# Designing a nanobody against a Paraburkholderia response regulator

The target is a response regulator transcription factor from Paraburkholderia.

Target sequence: MNARFISIVDDDEAVRLAIDTLVRSFGKETLLFASAEEFLVSGLIAETACVLSDIMMDGMSGITMHEKIRELGYTTPMLFLTSFPTRDLTARAMTNGALAVLSKPVDPDMISHWLGIVLDSPR

Starting nanobody, numbered sequentially along the chain: QVQLQESGGGLVQAGGSLRLSCAASGNISSFNALGWYRQAPGKERELVASIARNGLTLYADSVKGRFTISRDNAKNTVYLQMNSLKPEDTAVYYCAASEIRPVGDDRRYEFVFRYWGQGTQVTVSS

The two are predicted to dock like this:
Amino acid sequence: MNARFISIVDDDEAVRLAIDTLVRSFGKETLLFASAEEFLVSGLIAETACVLSDIMMDGMSGITMHEKIRELGYTTPMLFLTSFPTRDLTARAMTNGALAVLSKPVDPDMISHWLGIVLDSPR
Amino acid sequence: QVQLQESGGGLVQAGGSLRLSCAASGNISSFNALGWYRQAPGKERELVASIARNGLTLYADSVKGRFTISRDNAKNTVYLQMNSLKPEDTAVYYCAASEIRPVGDDRRYEFVFRYWGQGTQVTVSS
């Protein structure tokens, strides 16, 4: 268990803070980003145990961010949260290897389920 | 307070080159990331290129192979070399520097591009 952060990427500040509250019980530090571009340039992808990201954001989408993370050679787990889950977006995210695409408002049990799996898995 | 100042903008013909500079008032090696953003009229600001403290660079797809970001820590300056310029590169270019800071309780951090220059105009004529 070497990665330090659960990273939260959403262009809505209230949503970022709500997601942070939901993940507090896992004991990891959280790192908040207002955009996909900020996450990618941060130099902290390797320090991230899981990304919780919106799909539809100003600028780069969460799906494009995921593709660039993979292009950079990282296998960082991705969990998407979206108000607008369409079949096409969900299929693209899952084909790219996302853990899941969850609808907002997010069920706390679903976040706990996926983070429990990711943070307990041997790497 | 950190100040960033861009220079090197101007008018250039398509196919030409321009080198932007961004001088910082503080030690640039202390920033987690340094970057160039641009904003064309009627468009949202977009990332052009960035360089992280660990040397990782990232480029927008539209500029890959044409633009190069670099830094000179001794001069506290970050550069954007822009080659093979196109009219579509016309924009105000902004230098930005990041920080990571604790917010709220001691387990929550925020990454933000906190420091921004005033911008320098680049105009590429056909």

All structures and binding effects described here are computed, not measured.

## CDR3 and the edge of CDR2

The first mutant changes D to L at position 105 and F to R at position 113. The binder's D105 forms a salt bridge with target R24, while F113 rests against target E38 and V41. The interaction is predicted to lose strength against the parent, here the starting design. No reliable placement emerges, but removing a charge pair and an aromatic contact could both hurt.

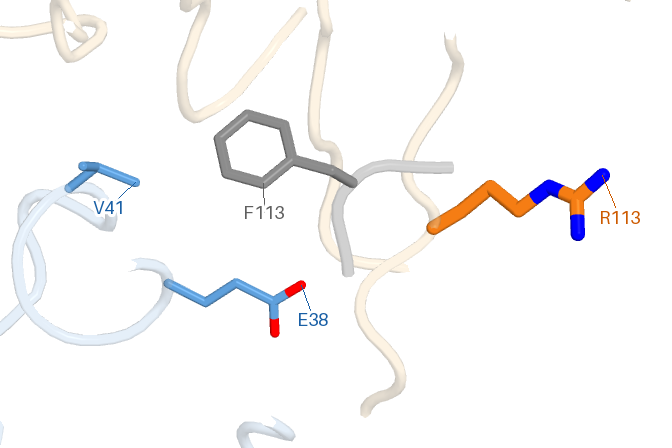
F to R at position 113, overlaid on the parent's pose near target E38 and V41, with old side chains gray, new ones orange and target residues blue. Each close-up shows one of several predicted models, with close polar atoms joined by dashes; the description keeps to bonds found in a majority of the models.

Next come A to T at position 52, R to K at 108 and E to D at 110. A52 grazes target V41 and G43, and E110 grazes L31 and L32. R108 lies against target L17, D20 and L32, forming a salt bridge with D20. The trio is expected to weaken binding greatly. Its pose is uncertain, but preserving charges is evidently not enough.

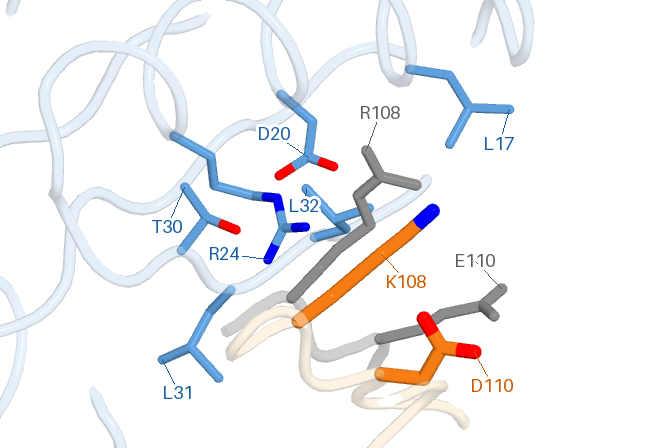
R to K at 108 and E to D at 110, with target L17, D20, R24 and L32.

Another mutant combines L to M at position 58, E to Q at 110 and F to Y at 111. L58 touches target L40 and V41. F111 nestles among target F33, E38, V41 and S42, its backbone hydrogen-bonded to L32. The model predicts impaired binding, with no dependable pose. Tyrosine's hydroxyl may fit poorly, though any of the three could be responsible.

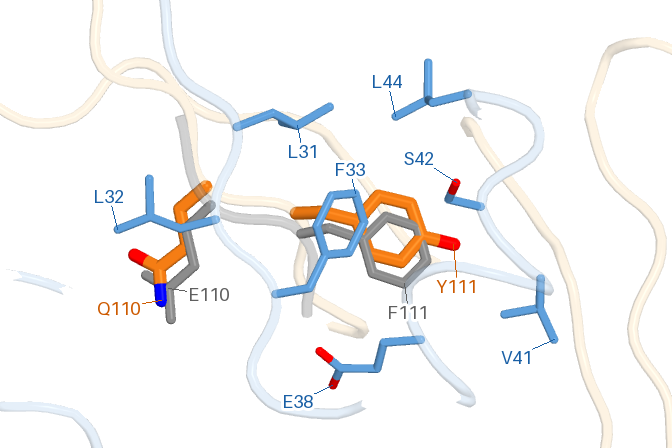
F to Y at 111 and E to Q at 110, with target L32, F33, E38 and V41.

A to G at position 52 removes just the methyl group that brushes target V41 and G43. This is expected to weaken the complex sharply. The mutant cannot be placed reliably, and such light contacts do not explain so large an effect.

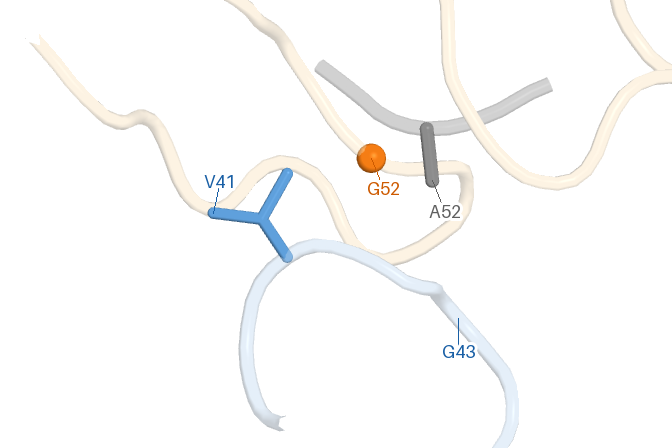
A to G at 52, beside target V41 and G43.

R to P at position 108 and F to M at 111 replace the side chains that reach target D20 and F33, respectively. The predicted interaction loses a great deal of strength, and its geometry is unresolved. Proline cannot form the salt bridge and restricts the backbone, while methionine lacks the flat ring.

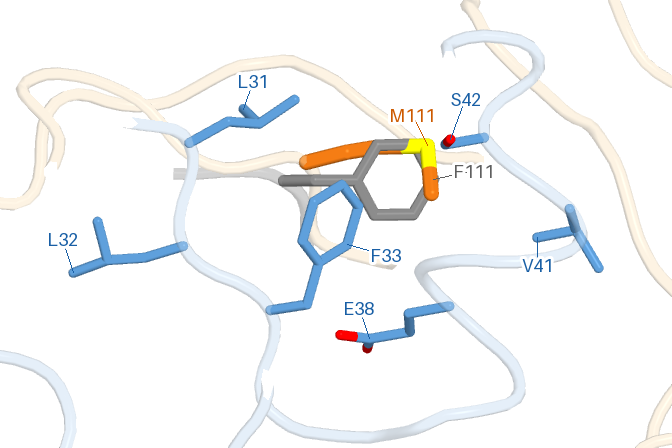
F to M at 111, overlaid on the parent's pose near target F33, E38 and V41.

R to L at position 108 comes with E to Y at 110, again changing the partner of target D20 and the light contact with L31 and L32. The pair is expected to weaken binding severely. There is no trustworthy pose, but leucine's greasy side chain may be a poor substitute beside an aspartate.

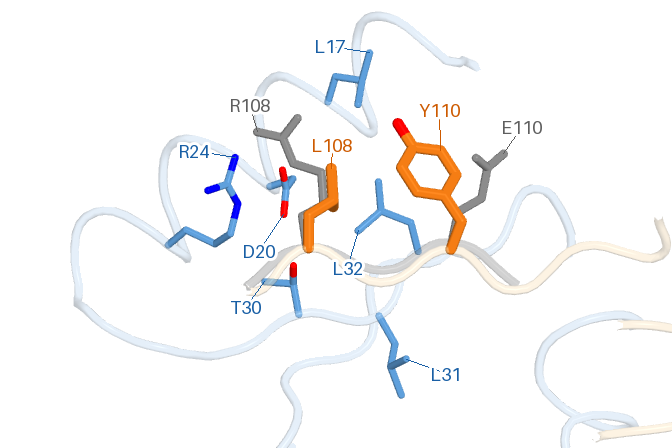
R to L at 108 and E to Y at 110, with target L17, D20 and L32.

## Along the target's strand

The next mutations are R to G at position 107 and Y to R at 109. Both old residues touch target E29 and make backbone hydrogen bonds to T30. Y109 also meets target F5 and bonds to the L32 backbone. The model predicts improved binding, and this mutant becomes the parent.

R109 keeps the L32 bond, while G107 only skims target R24. The binder's R108 gains a hydrogen bond to T21, I100 meets L31 and E110 settles against L32, although D105 loses its salt bridge. Glycine may let the loop reseat, and arginine may suit the nearby acidic E29, but their contributions cannot be separated.

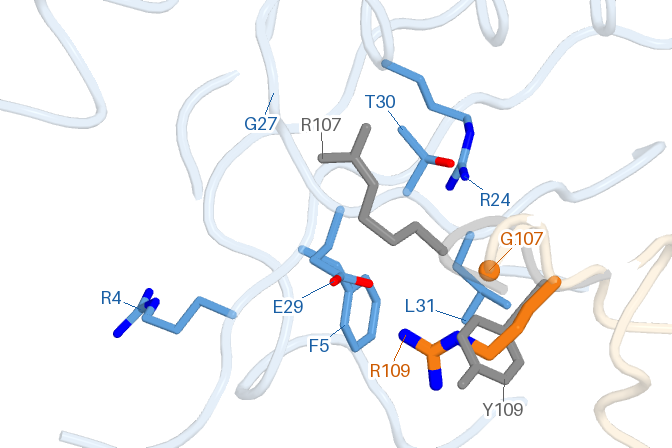
Y to R at 109 and R to G at 107, with target F5, R24, E29 and T30.

S to A at position 98 alters a CDR3 residue with no stable target contact. It is expected to strengthen the complex, and is carried forward. Alanine makes no lasting contact either, and the binder's A33 loses touch with target V41, so the contacts leave this gain unexplained.

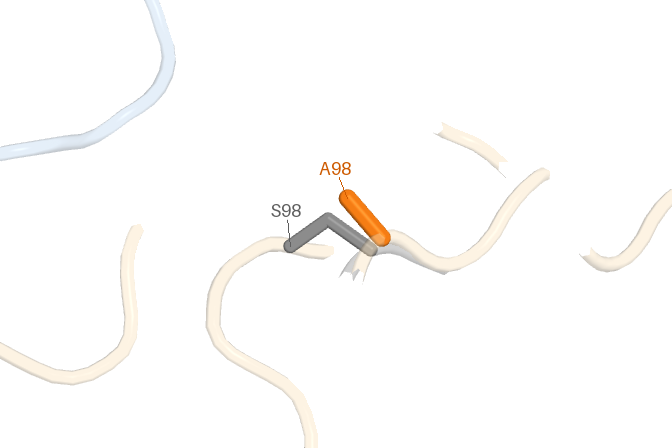
S to A at 98, with no target residue close enough to draw.

F to M at position 111 now joins F to N at 113. Both rings lie against target E38 and V41, and F113 also makes a backbone hydrogen bond to E38. The modelled interaction loses much of the parent's strength. No clear pose forms, plausibly because two large nonpolar surfaces shrink at once.

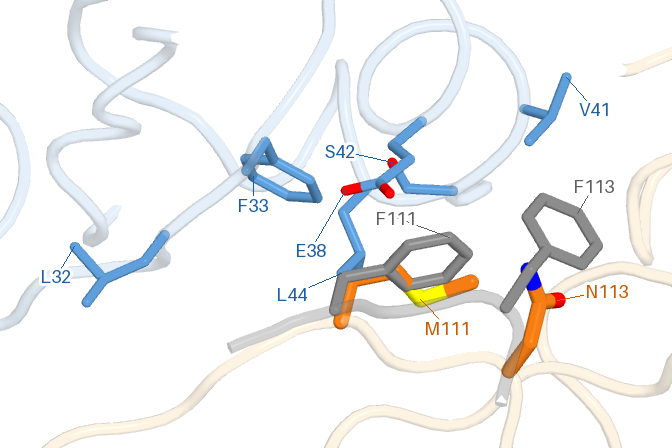
F to M at 111 and F to N at 113, with target F33, E38 and V41.

Then come S to N at position 50, E to Y at 110 and F to W at 111. S50 touches target V41, E110 touches L32, and F111 sits by F33. These mutations are expected to weaken binding greatly. All three add bulk, so crowding is possible, though the pose is too uncertain to tell.

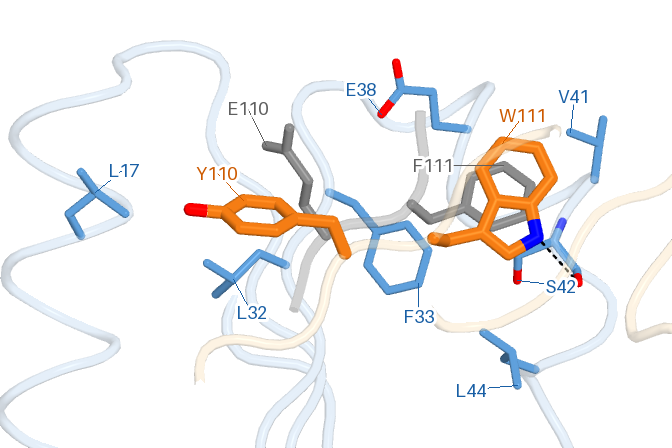
F to W at 111 and E to Y at 110, with target L32, F33 and V41.

Another mutant brings N to G at position 54, G to M at 107 and R to Q at 108. N54 hydrogen-bonds to the target's G43 backbone, and G107 skims R24. R108 bonds to target D20, T21 and the L17 backbone. The model predicts badly impaired binding and offers no firm placement. Losing R108's charge, N54's bond or glycine's flexibility could each contribute.

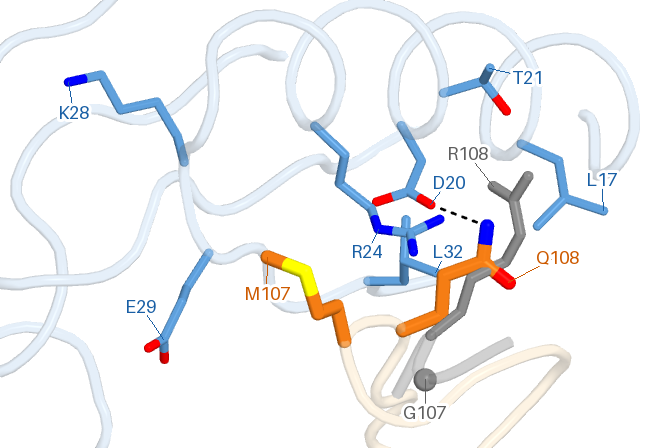
R to Q at 108 and G to M at 107, with target L17, D20, T21 and R24.

## Around target E38 and V41

A to G at position 52 returns, with F to W at 113. A52 grazes target V41, S42 and G43, while F113 covers E38 and V41. The pair is expected to strengthen the complex greatly, and both mutations enter the parent.

W113 hydrogen-bonds to target E38, and G52 just brushes V41. The binder's N32 gains packing and a hydrogen bond at target S42, and A33 regains V41. Lost are L47's contact with V41, N54's bond to G43 and D61's salt bridge with K68. Tryptophan's ring NH is a plausible help, since it can donate a hydrogen bond. Glycine alone fared poorly in the starting design, so its effect may depend on its surroundings.

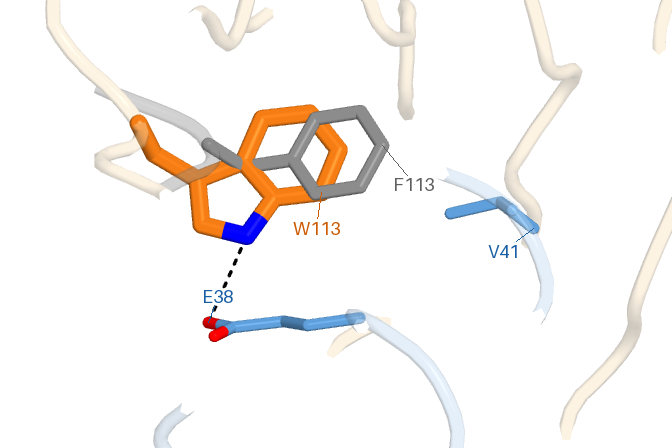
F to W at 113, beside target E38 and V41.

A to R at position 33 replaces a small CDR1 side chain resting on target V41. The predicted interaction loses strength dramatically. With no credible pose to inspect, the likely explanation is that a long, charged residue does not fit against this valine.

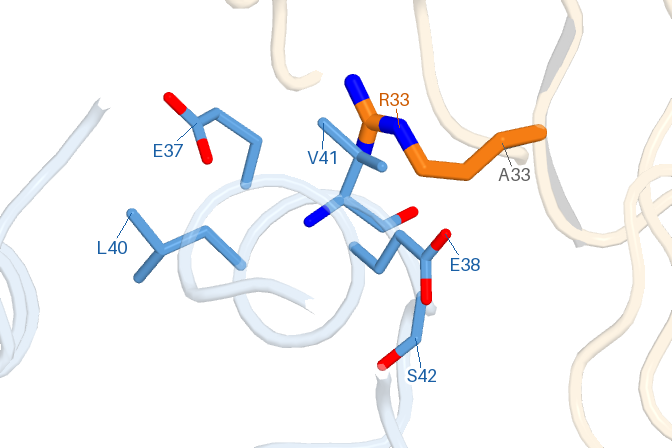
A to R at 33, overlaid on the parent's pose near target E38, V41 and S42.

Next are L to I at position 56, L to V at 58 and D to E at 106. L56 touches target L40, V41 and L72, and L58 touches E37, L40 and V41. D106 makes a backbone hydrogen bond to target R24. The trio is expected to improve binding and becomes the parent.

V58 and E106 keep those contacts, I56 retains only L72, and framework L47 gains target E37. More compact nonpolar residues may let this face seat better, but no mutation is tested alone.

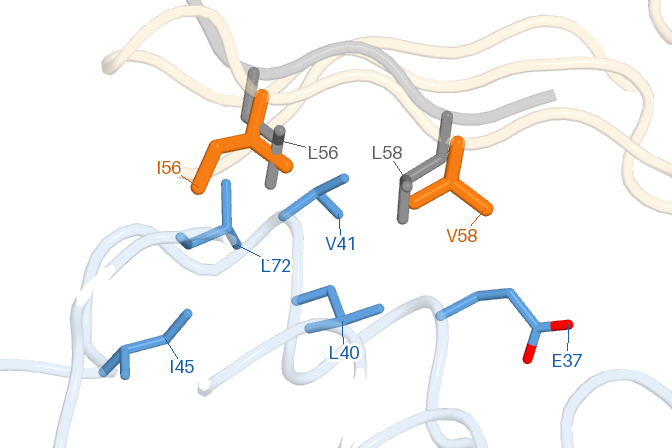
L to V at 58 and L to I at 56, with target E37, L40, V41 and L72.

S to M at position 50 lengthens a side chain touching target V41. The model predicts essentially unaltered binding, so serine stays. Methionine reaches target E37 and E38 as well, and W113 recovers its hydrogen bond to E38, but R109 loses target F5. These changes may offset one another.

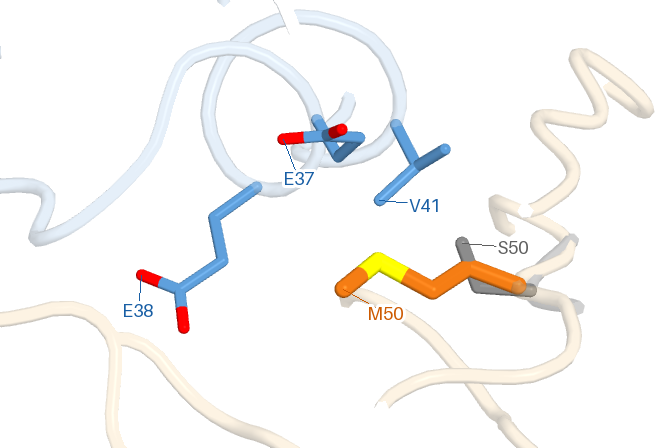
S to M at 50, with target E37, E38 and V41.

I to K at position 51, G to D at 52 and V to L at 58 all alter CDR2. I51 and G52 skim target V41, while V58 touches E37, L40 and V41. The combination is expected to weaken the complex greatly.

K51 makes no lasting contact, D52 meets target G43, and L58 keeps only V41. F111 gains V41, but N32 loses its packing against S42 and R109 loses F5. Added charge and bulk may shift the binder away from its earlier fit.

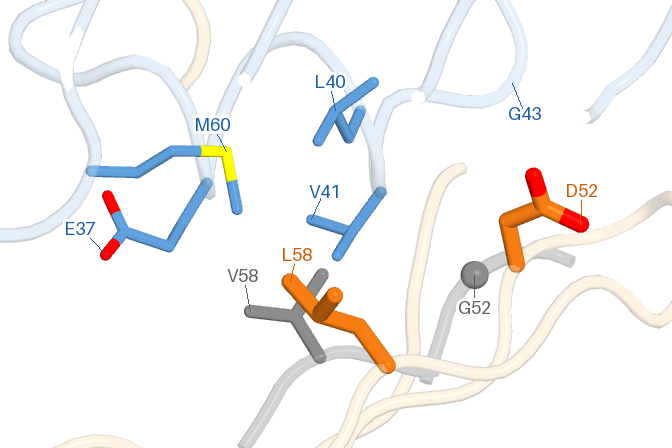
V to L at 58 and G to D at 52, with target E37, L40, V41 and G43.

## What this target wants

The best design is the parent that acquired I56, V58 and E106. Its modelled interface is confident, and its predicted binding is far better than the start's.

Final sequence: QVQLQESGGGLVQAGGSLRLSCAASGNISSFNALGWYRQAPGKERELVASIGRNGITVYADSVKGRFTISRDNAKNTVYLQMNSLKPEDTAVYYCAAAEIRPVGDEGRREFVWRYWGQGTQVTVSS

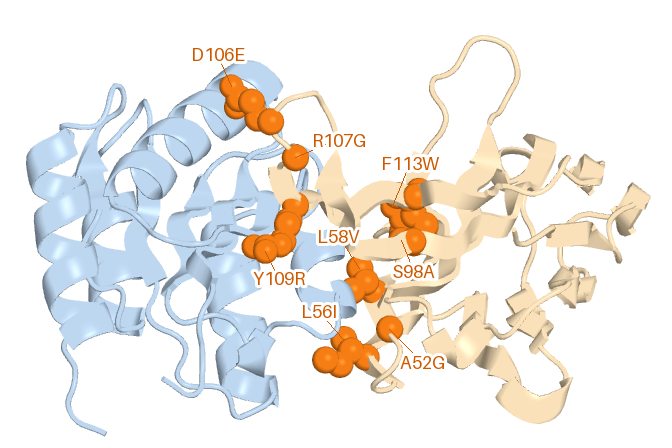
The final complex, with the target pale blue, the binder pale orange and side chains that differ from the start as orange spheres.

The predictions favor a CDR3 whose backbone pairs with target L32 through positions 109 and 111. Arginines at 108 and 109 form salt bridges with target D20 and E29, next to a flexible G107, and phenylalanine at 111 meets F33, E38 and S42. Every mutant replacing R108 or F111 fares worse, though each carries other mutations too.

Around target L40, V41 and L72, the predictions favor compact side chains: A33, I56 and V58, with either serine or methionine at 50. They also favor alanine at 98 and tryptophan at 113, the latter paired with G52, although its bond to target E38 comes and goes. Avoid a long, charged residue at 33, and be wary of adding charge at 51 and 52 or giving up the aromatic ring at 113.